Student: A lysine on a loop of the target, an FMN-binding flavin reductase domain protein from Hydrogenothermaceae, is met by both chains of this antibody Fv.

Target: MEIKTENLEPKNIYKLMTSVIVPRPIAWISTVSPEGINNLAPFSYYAGISSDPPLVVVSIGSKEPGVKKDTWRNIEETGEFVINLVTRDLLEEMNISSIPFESEIDEFEKTGLTPAPSTYVKAPRVKESPVNIECRKYEIIQIGKMGIILGQVLNFHIRDDILNEKGYVDTTELEIIGRLGGANYCLITKENTFELKRPDKR

Starting design: VH: EVQLQESGPGLAKPSQTLSLTCSVTGSSIRKISLNWIRKFPGNKLEYMGYILGGGNKNYNPSLKSQISITRDTSKNHYYLQLNSVTTEDTATYYCARFGFADYYFDVWGTGTTVTVSS VL: DIVLTQSPASLPVSLGQRATISCRASKSDMGLKESYLHWYQQKPGQPPKPLIYLASKLASGVPARFSGSGSGTDFTLNIHPVEEEDAATYYCQHSLETPETFGGGTKLEIK

Here is the predicted structure of the unmutated complex.
């Protein structure tokens, strides 16, 4: 069957987009306001763009027309953010961090997570996460209610036991969480992963 | 207009703990990212560490075993504590505000000189 | 740590001439759009005063005879024309990473 977006209301376009663009990686983003208030929230409109220069993209929506989410505002005003990896053992804390708390609320306190200092940025890391990525704002492109944030990747914090000798993080040991449609998630395990080598010609 | 003013003992003996205060006027310290920087007699500057308005802090690794930076929001003060000082800690100590918009120290205190000698 | 090497350490200059101060970083600032290198002026008995931020931008209240340039590892502060009140020590400072670091200073002296 064929479904044209011109015949759908935005709600139904959202349902189709979020159920076919799967599995989505989760950017679990920590920031700090210029006043020094920590913020932590998850976003699944997230992708790598380039390794040279090292860039990621995250799309962050507004709370209401003209009212940016705290993550977007903090990145705009400080130029800094940290992306924290979401694993199964952190899933409940991540879910709590998705609650739209008031701006004065520090989500690290609400989740019981430990803010750790970063090297390049003043935004905190989630200490309990096995991977933290320090980012600096490269550009923000506003389209409607959405802020498309391009981030320069500055630094990786990687737990010692998950980086192999070939320079890869062993993602099958971490039970990394991906987002699906609705309130559904998936888990990366050894049992559901496999190797497929690229052809060596062309 | 934000103003910063350091104060301290002027003189300290080796092995003592050095305690300095940064008094802030013109803004609540909950709104300031404050840094400590010192200048040695040879005119070299050394960054010491920061505390954010929300309480997050980070120290120069070379000092982390000696240094503590704290604040008292009711007094609108920041504090620097440096344990087990030596004559090498003789310096003029500055507090300075970090600006997130432009990434430099845009407001400095007048400085307080501390001499560490027996 | 990023080591900043300033040259010269002492710079005698005549009034009205150009003073040129160099700062070299041990590592590139890695900024894609901005260089996180700044310049300060310090006179005896006074705190450092911001002059130039992000390599080339004038801090508030700084005269246009001060200018900054450079990127990557090599940066320059220029003063033209030099005036009597410019006698001071000048420092470059890098804010890319913790710990922030300063150059060793350049003392500008009026002949």
């Amino acid at each position: 069957m064929e479904i044209k977006t011109e015949n759908l209301e935005p709600k139904n376009i959202y349902k189709l987009m979020t159920s076919v663009i799967v599995p989505r990686p989760i950017a679990w983003i920590s920031t700090v306001s210029p006043e020094g208030i920590n913020n932590l929230a998850p976003f699944s409109y997230y992708a790598g763009i380039s390794s040279d220069p090292p860039l990621v993209v995250v799309s962050i929506g507004s709370k209401e027309p003209g009212v940016k989410k705290d993550t977007w505002r903090n990145i705009e005003e400080t130029g800094e953010f940290v992306i924290n990896l979401v694993t199964r053992d952190l899933l409940e804390e991540m879910n709590i961090s998705s609650i739209p708390f008031e701006s004065e609320i520090d989500e690290f306190e609400k989740t019981g997570l430990t803010p750790a200092p970063s090297t390049y940025v003043k935004a905190p890391r989630v200490k309990e996460s096995p991977v933290n990525i320090e980012c600096r704002k490269y550009e923000i492109i506003q389209i409607g209610k959405m802020g498309i944030i391009l981030g320069q990747v500055l630094n990786f914090h990687i737990r010692d036991d998950i980086l192999n000798e070939k320079g890869y993080v062993d993602t099958t040991e971490l039970e990394i969480i991906g987002r699906l449609g609705g309130a559904n998630y998936c888990l990366i395990t050894k049992e559901n992963t496999f190797e497929l080598k690229r052809p060596d010609k062309r | 207009e934000v103003q910063l003013q350091e104060s301290g003992p002027g003189l300290a003996k080796p092995s003592q703990t050095l305690s300095l205060t940064c008094s802030v006027t013109g803004s609540s310290i909950r709104k300031i990212s404050l840094n400590w920087i010192r200048k040695f007699p040879g005119n070299k500057l050394e960054y010491m560490g920061y505390i954010l308005g929300g309480g997050n802090k980070n120290y120069n690794p070379s000092l982390k075993s000696q240094i503590s930076i704290t604040r008292d929001t009711s007094k609108n003060h920041y504090y620097l504590q440096l344990n087990s000082v030596t004559t090498e800690d003789t310096a003029t100590y500055y507090c300075a505000r970090f600006g997130f918009a432009d990434y430099y120290f845009d407001v400095w205190g007048t400085g307080t000189t501390v001499t560490v000698s027996s | 740590d990023i080591v900043l090497t300033q040259s010269p350490a002492s710079l005698p200059v005549s009034l009205g001439q150009r003073a040129t101060i160099s700062c070299r970083a041990s590592k590139s600032d890695m900024g894609l759009k901005e260089s996180y290198l700044h310049w300060y002026q310090q006179k005896p008995g006074q705190p450092p005063k911001p002059l130039i931020y992000l390599a080339s931008k004038l801090a508030s209240g700084v005269p246009a005879r001060f200018s900054g340039s450079g990127s990557g590892t090599d940066f320059t502060l220029n003063i033209h024309p030099v005036e009597e009140e410019d006698a001071a020590t000048y420092y470059c400072q890098h804010s890319l990473e913790t710990p922030e670091t300063f150059g060793g200073g350049t003392k500008l002296e009026i002949k």

What surrounds that lysine?

Tutor: Numbering sequentially along each chain, it is the target's Lys122. Heavy-chain Tyr50, Leu52, Phe98 and Phe100 lie against it, and light-chain Glu100 forms a salt bridge. Residues given without a chain belong to the target. All structures and binding outcomes here come from computation, with nothing measured. Each round is compared with the parent, the best design so far.

Student: Round one puts valine in place of light-chain Lys33, which touches and hydrogen-bonds Tyr138 and pairs with Glu139, and phenylalanine in place of light-chain Leu96, against Tyr120.

Tutor: The pair is predicted to improve binding and becomes the parent. Valine keeps only the Tyr138 packing, so the salt bridge seems dispensable. Phenylalanine stays against Tyr120, and its backbone hydrogen-bonds Arg136. Either mutation could be responsible.

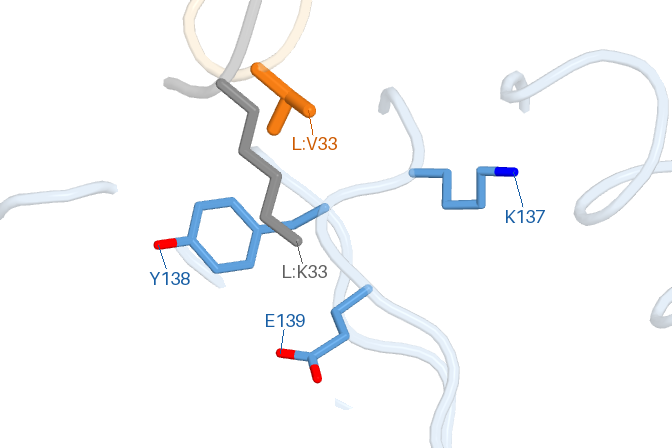
Valine in place of light-chain Lys33, by Tyr138 and Glu139, with the old side chain gray, the new orange and target residues blue. Dashes in these pictures mark polar contacts in a single prediction; the text goes by what most predictions agree on, which may be fewer bonds.

Student: What about tyrosine in place of heavy-chain Gly53, which grazes Glu35 through Ile37, with tryptophan in place of light-chain Tyr36, resting on Arg136?

Tutor: They are predicted to impair binding severely. No reliable pose emerges; perhaps a ring cannot fit where glycine approaches the target.

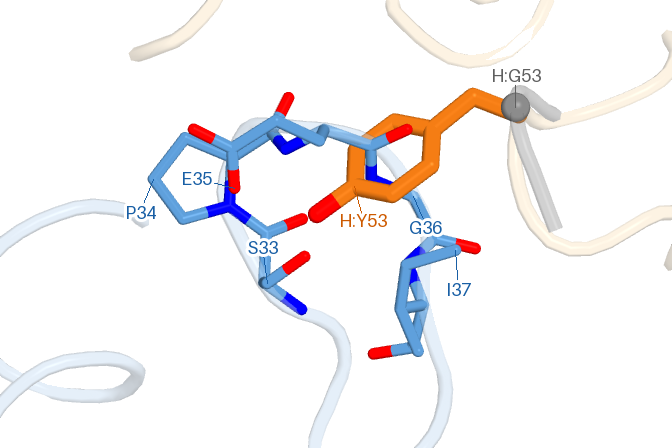
Tyrosine in place of heavy-chain Gly53, overlaid on the parent's pose near Glu35, Gly36 and Ile37.

Student: Next come tryptophan in place of heavy-chain Arg30, brushing Glu35; aspartate in place of heavy-chain Leu52, against Lys122; and tyrosine in place of heavy-chain Gly54, bonded backbone to backbone with Gly36.

Tutor: This set is predicted to impair binding greatly, leaving the pose uncertain. Bulk at that close backbone contact is one suspect among the three.

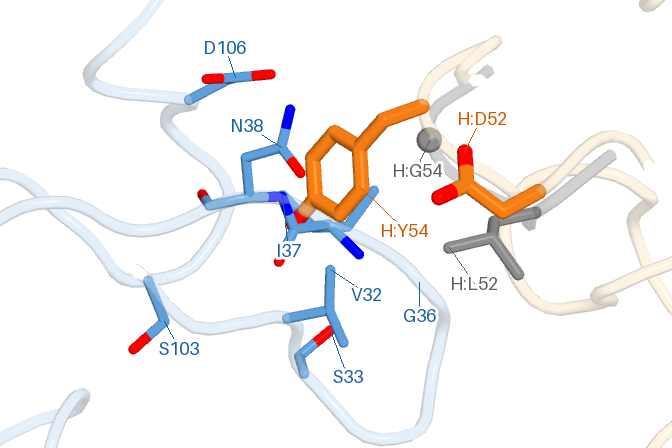
Tyrosine and aspartate in place of heavy-chain Gly54 and Leu52, overlaid on the parent's pose near Val32, Gly36 and Asn38.

Student: And serine in place of heavy-chain Tyr50, against Lys122, with phenylalanine in place of light-chain Tyr36, against Arg136?

Tutor: Together they are predicted to impair binding sharply. The model cannot place the antibody with confidence, so whether the missing ring or the missing hydroxyl matters is unclear.

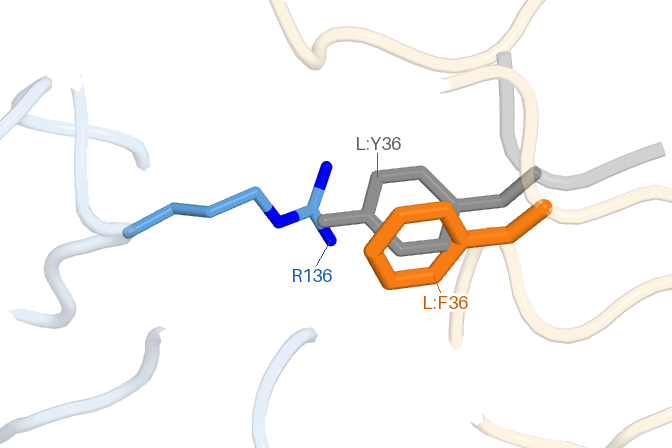
Phenylalanine in place of light-chain Tyr36, beside Arg136.

Student: Round five has serine in place of that light-chain Tyr36, and leucine in place of heavy-chain Phe100, which touches Val32, Pro34, Thr78, Glu80 and Lys122.

Tutor: That is predicted to impair binding. Serine lets go of Arg136, and leucine no longer reaches Thr78 or Glu80. Both smaller side chains probably leave surface uncovered.

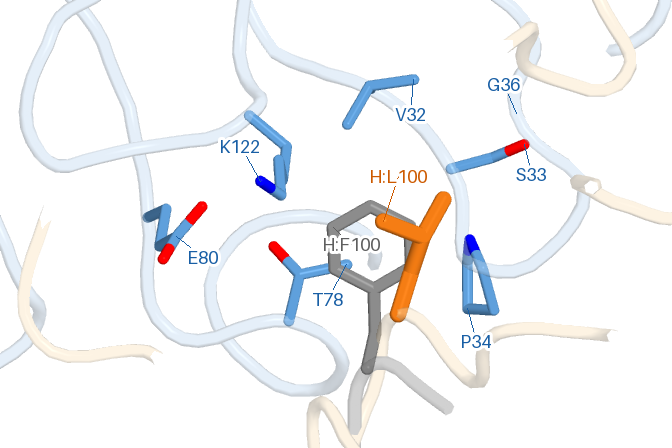
Leucine in place of heavy-chain Phe100, among Val32, Pro34, Thr78, Glu80 and Lys122.

Student: Suppose isoleucine goes in place of heavy-chain Tyr103, which hydrogen-bonds Glu80 and the Thr78 backbone, and glutamine in place of light-chain Ser95, just grazing Arg136?

Tutor: The combination is predicted to impair binding heavily, with no dependable pose. Isoleucine's side chain cannot hydrogen-bond, which may contribute.

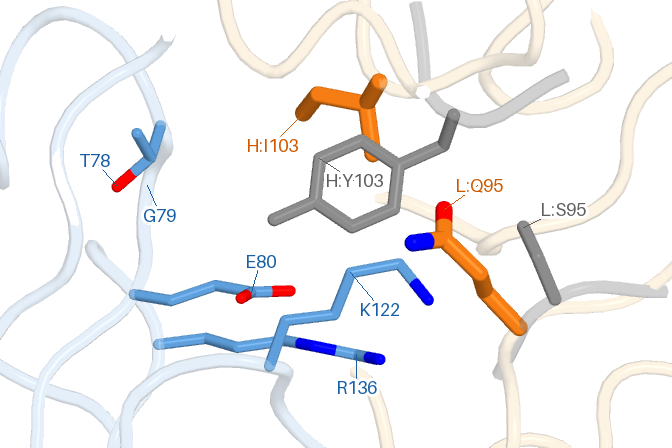
Isoleucine in place of heavy-chain Tyr103 and glutamine in place of light-chain Ser95, near Thr78, Glu80 and Arg136.

Student: Now phenylalanine in place of heavy-chain Leu52, on Lys122; alanine in place of heavy-chain Gly53, near Gly36; and threonine in place of light-chain Leu32, nestled against Pro53, Tyr138 and Gln152?

Tutor: These are predicted to impair binding greatly, and the pose is unresolved. Crowding in the heavy-chain loop or lost hydrophobic packing from the light chain could explain it.

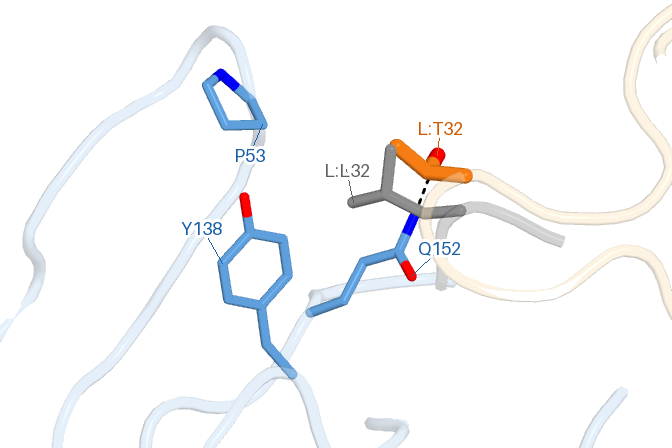
Threonine in place of light-chain Leu32, by Pro53, Tyr138 and Gln152.

Student: How about aspartate in place of that same light-chain Leu32, plus histidine in place of heavy-chain Asn58, against Pro117?

Tutor: They are predicted to impair binding markedly. Histidine still meets Pro117, but aspartate retains only Gln152. The Pro53 and Tyr138 surface likely prefers a hydrophobic partner to a short, polar one.

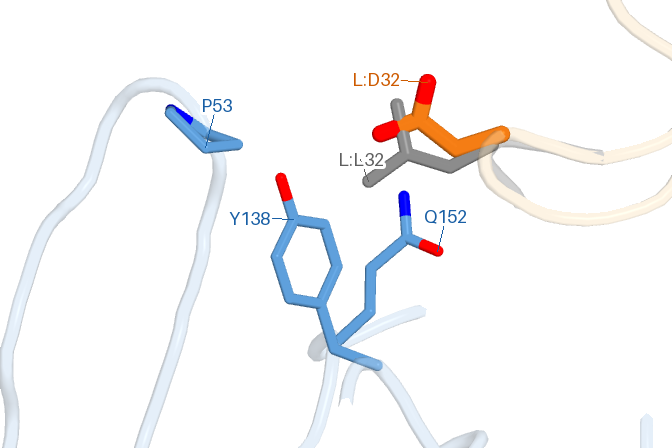
Aspartate in place of light-chain Leu32, by Pro53, Tyr138 and Gln152.

Student: Round nine combines serine in place of heavy-chain Tyr50 with leucine in place of heavy-chain Phe100, both neighbors of Lys122.

Tutor: This is predicted to impair binding by a wide margin, more than round five. Serine makes no lasting contact, and leucine again misses Thr78 and Glu80. Removing both rings may leave the lysine's hydrocarbon stem poorly enclosed.

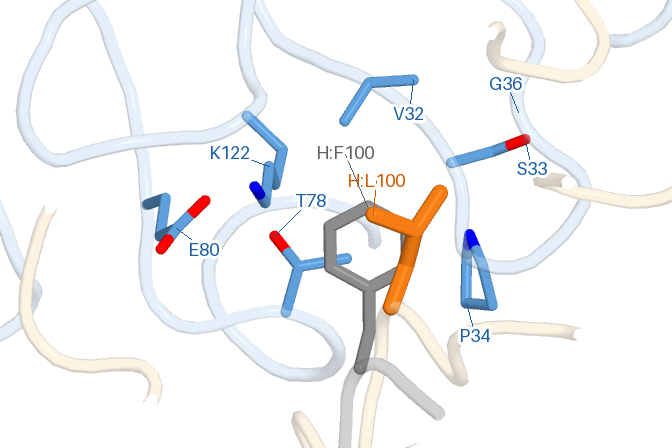
Leucine in place of heavy-chain Phe100, near Pro34, Thr78, Glu80 and Lys122.

Student: What of tyrosine in place of heavy-chain Phe100, in that same niche, with glutamate in place of heavy-chain Asn56, which hydrogen-bonds Asn38?

Tutor: The pair is predicted to impair binding severely, and no convincing pose remains. The added hydroxyl may lack room, or the longer, charged glutamate may suit Asn38 poorly.

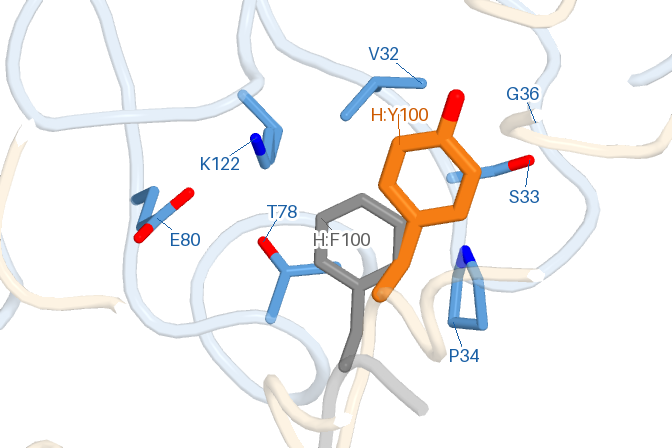
Tyrosine in place of heavy-chain Phe100, among Val32, Pro34, Thr78 and Lys122.

Student: Then arginine in place of heavy-chain Tyr103, bonded to Thr78 and Glu80; glutamate in place of light-chain Val33, on Tyr138; and phenylalanine in place of light-chain Glu97, on Tyr120?

Tutor: Binding is predicted to stay about level, so the parent stands. Arginine keeps the Thr78 bond and forms a salt bridge with Glu80, but sits near the like-charged Arg136. Glutamate leaves Tyr138, while phenylalanine still meets Tyr120. Gains and losses may cancel.

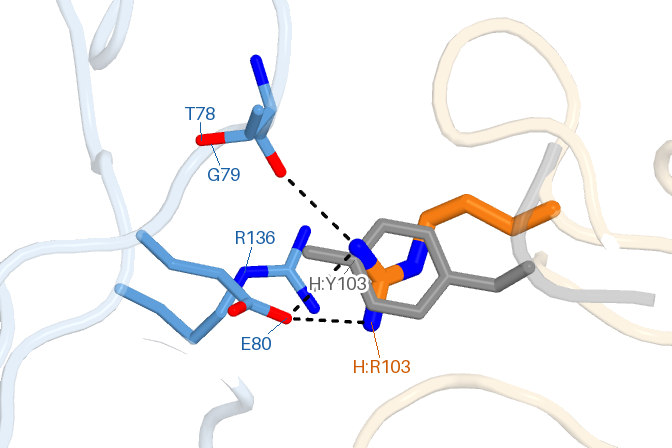
Arginine in place of heavy-chain Tyr103, near Thr78, Glu80 and Arg136.

Student: Round twelve has asparagine in place of heavy-chain Ser33, which has no stable contact, and threonine in place of light-chain Ser95, at the fringe of Arg136.

Tutor: These are predicted to improve binding, and both carry forward. Asparagine hydrogen-bonds the Pro34 backbone, while threonine still only brushes Arg136. The amide's longer reach is a plausible cause, although heavy-chain Tyr103 loses its Thr78 bond.

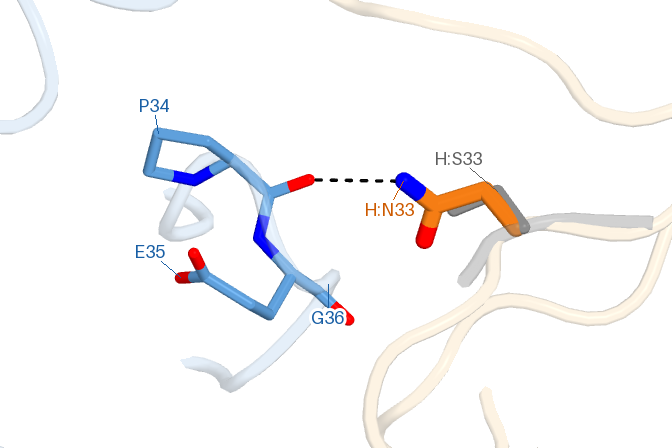
Asparagine in place of heavy-chain Ser33, near Pro34, Glu35 and Gly36.

Student: And tyrosine in place of that light-chain Thr95, glutamine in place of light-chain Glu97, on Tyr120, and asparagine in place of heavy-chain Tyr104, which has no steady contact?

Tutor: The trio is predicted to improve binding, giving a new parent. Tyrosine lies against Lys122 and Glu80, hydrogen-bonding Glu80 and, through its backbone, Arg136. Glutamine keeps Tyr120, and asparagine stays clear of the target. Heavy-chain Tyr103 shifts from Glu80 to Thr78, heavy-chain Tyr50 leaves Lys122, and light-chain Asp29 pairs with Arg136. The new ring plausibly fills unused space, though its effect is not isolated.

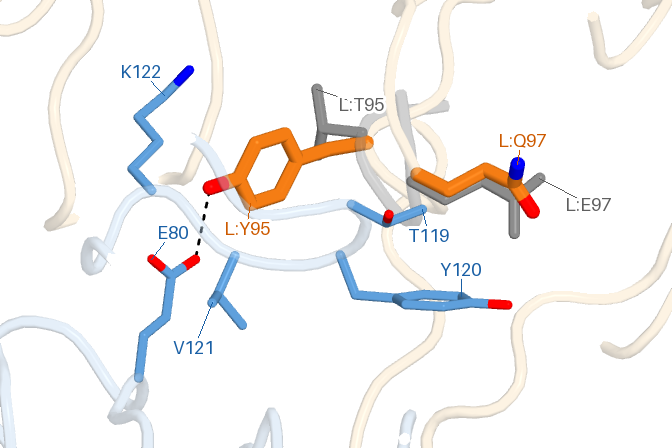
Tyrosine and glutamine in place of light-chain Thr95 and Glu97, near Glu80, Tyr120 and Lys122.

Student: What about arginine in place of heavy-chain Ile32, skimming Glu35, and histidine in place of heavy-chain Phe100, now against Val32, Pro34, Thr78 and Lys122?

Tutor: They are predicted to impair binding strongly. Arginine still only skims Glu35, histidine holds just Pro34, and nearby hydrogen bonds to Pro34 and Glu35 vanish. A smaller, polar ring probably fills this niche poorly.

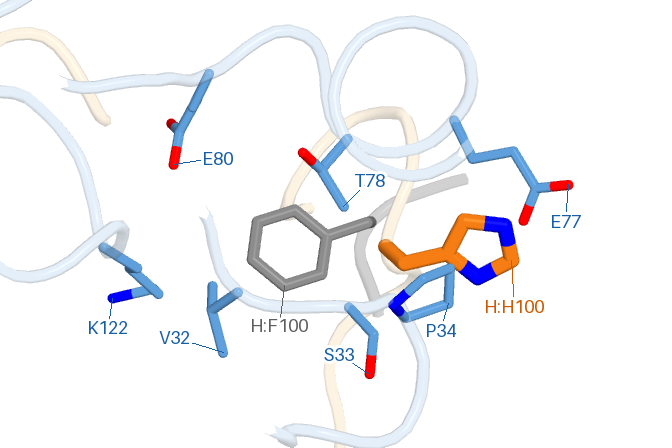
Histidine in place of heavy-chain Phe100, near Val32, Pro34, Thr78 and Lys122.

Student: Consider aspartate in place of heavy-chain Phe98, against Lys122, and tryptophan in place of light-chain Val33, against Tyr138.

Tutor: This pair is predicted to impair binding greatly. Aspartate gains a salt bridge with Lys122, and tryptophan hardly meets Tyr138. The new charge pair may not repay the lost packing and the cost of shedding water.

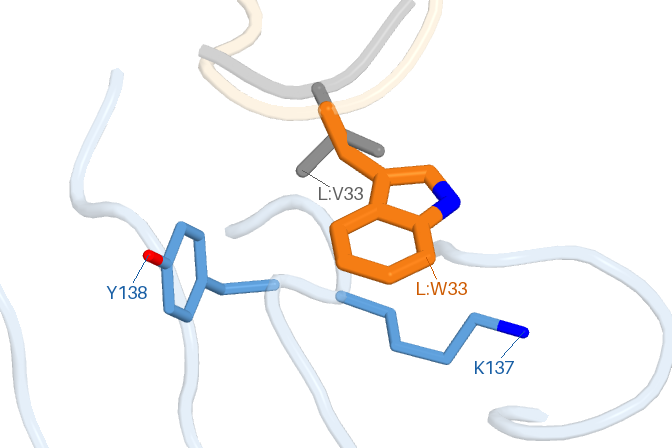
Tryptophan in place of light-chain Val33, beside Lys137 and Tyr138.

Student: Next, glutamate in place of heavy-chain Lys31, on Glu35; tyrosine in place of heavy-chain Gly54, bonded to Gly36; and tryptophan in place of light-chain Phe96, whose backbone bonds Arg136?

Tutor: These are predicted to impair binding drastically. The antibody adopts another pose, with glutamate pairing with Lys110, tyrosine against Glu92, Glu93 and Ile96, and tryptophan grazing Pro117 and Arg125. Repulsion from Glu35 or crowding at Gly36 may disfavor the original placement.

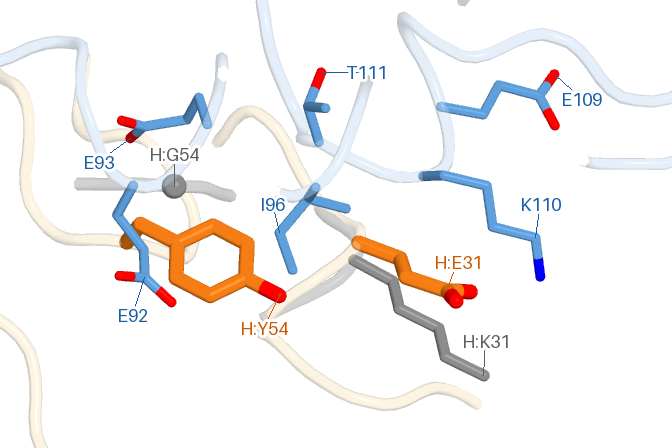
Tyrosine and glutamate in place of heavy-chain Gly54 and Lys31, with the parent overlaid on the new pose near Glu92, Ile96 and Lys110.

Student: And histidine in place of heavy-chain Asn56, by Asn38 and Pro115; threonine in place of light-chain Leu32, by Pro53, Tyr138 and Gln152; and glutamine in place of light-chain Phe96, bonded to Arg136?

Tutor: The set is predicted to impair binding sharply, without a trustworthy pose. Losing the Asn38 bond or the leucine's packing would fit earlier rounds, but the causes cannot be separated.

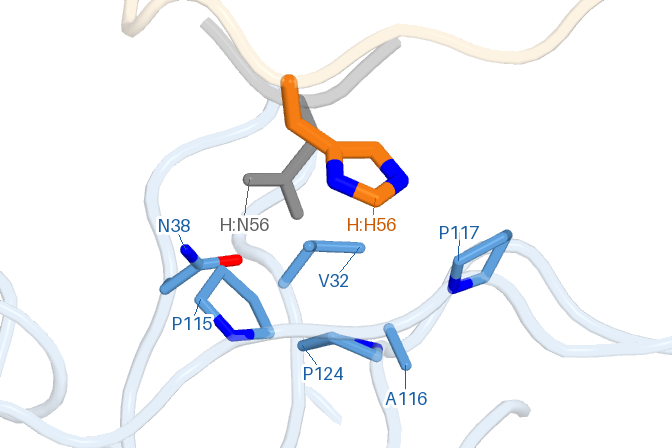
Histidine in place of heavy-chain Asn56, overlaid on the parent's pose near Asn38 and Pro115.

Student: Which design comes out best overall?

Tutor: The one from round thirteen, predicted to improve binding greatly over the start, with a confidently modelled interface. It carries heavy-chain Asn33 and Asn104, and light-chain Val33, Tyr95, Phe96 and Gln97.

Final design: VH: EVQLQESGPGLAKPSQTLSLTCSVTGSSIRKINLNWIRKFPGNKLEYMGYILGGGNKNYNPSLKSQISITRDTSKNHYYLQLNSVTTEDTATYYCARFGFADYNFDVWGTGTTVTVSS VL: DIVLTQSPASLPVSLGQRATISCRASKSDMGLVESYLHWYQQKPGQPPKPLIYLASKLASGVPARFSGSGSGTDFTLNIHPVEEEDAATYYCQHYFQTPETFGGGTKLEIK

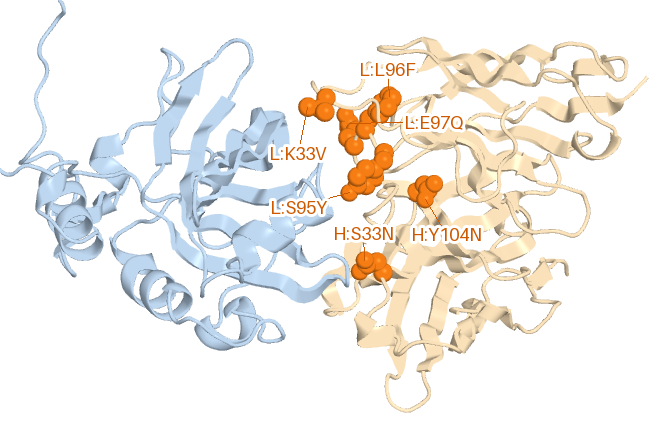
The final complex, target pale blue and binder pale orange, with side chains that differ from the start as orange spheres.

Student: So what does this target want?

Tutor: The predictions favor enclosing Lys122 with heavy-chain Leu52, Phe98 and Phe100 and light-chain Tyr95, with light-chain Glu100 supplying the opposite charge. Heavy-chain Phe100 also covers Val32, Pro34 and Thr78, and light-chain Tyr95 hydrogen-bonds Glu80.

Along Pro34 to Asn38, they favor heavy-chain Gly53 and Gly54 for close backbone contact, and heavy-chain Asn33 and Asn56 for hydrogen bonds. Tyr138 suits the aliphatic light-chain Leu32 and Val33, while Arg136 is met by light-chain Asp29 and Tyr36.

Since the mutations came in groups, individual preferences remain inferences. The predictions argue against enlarging those glycines, making light-chain Leu32 polar, replacing heavy-chain Phe100, or trading aromatic packing around Lys122 for a small or charged side chain.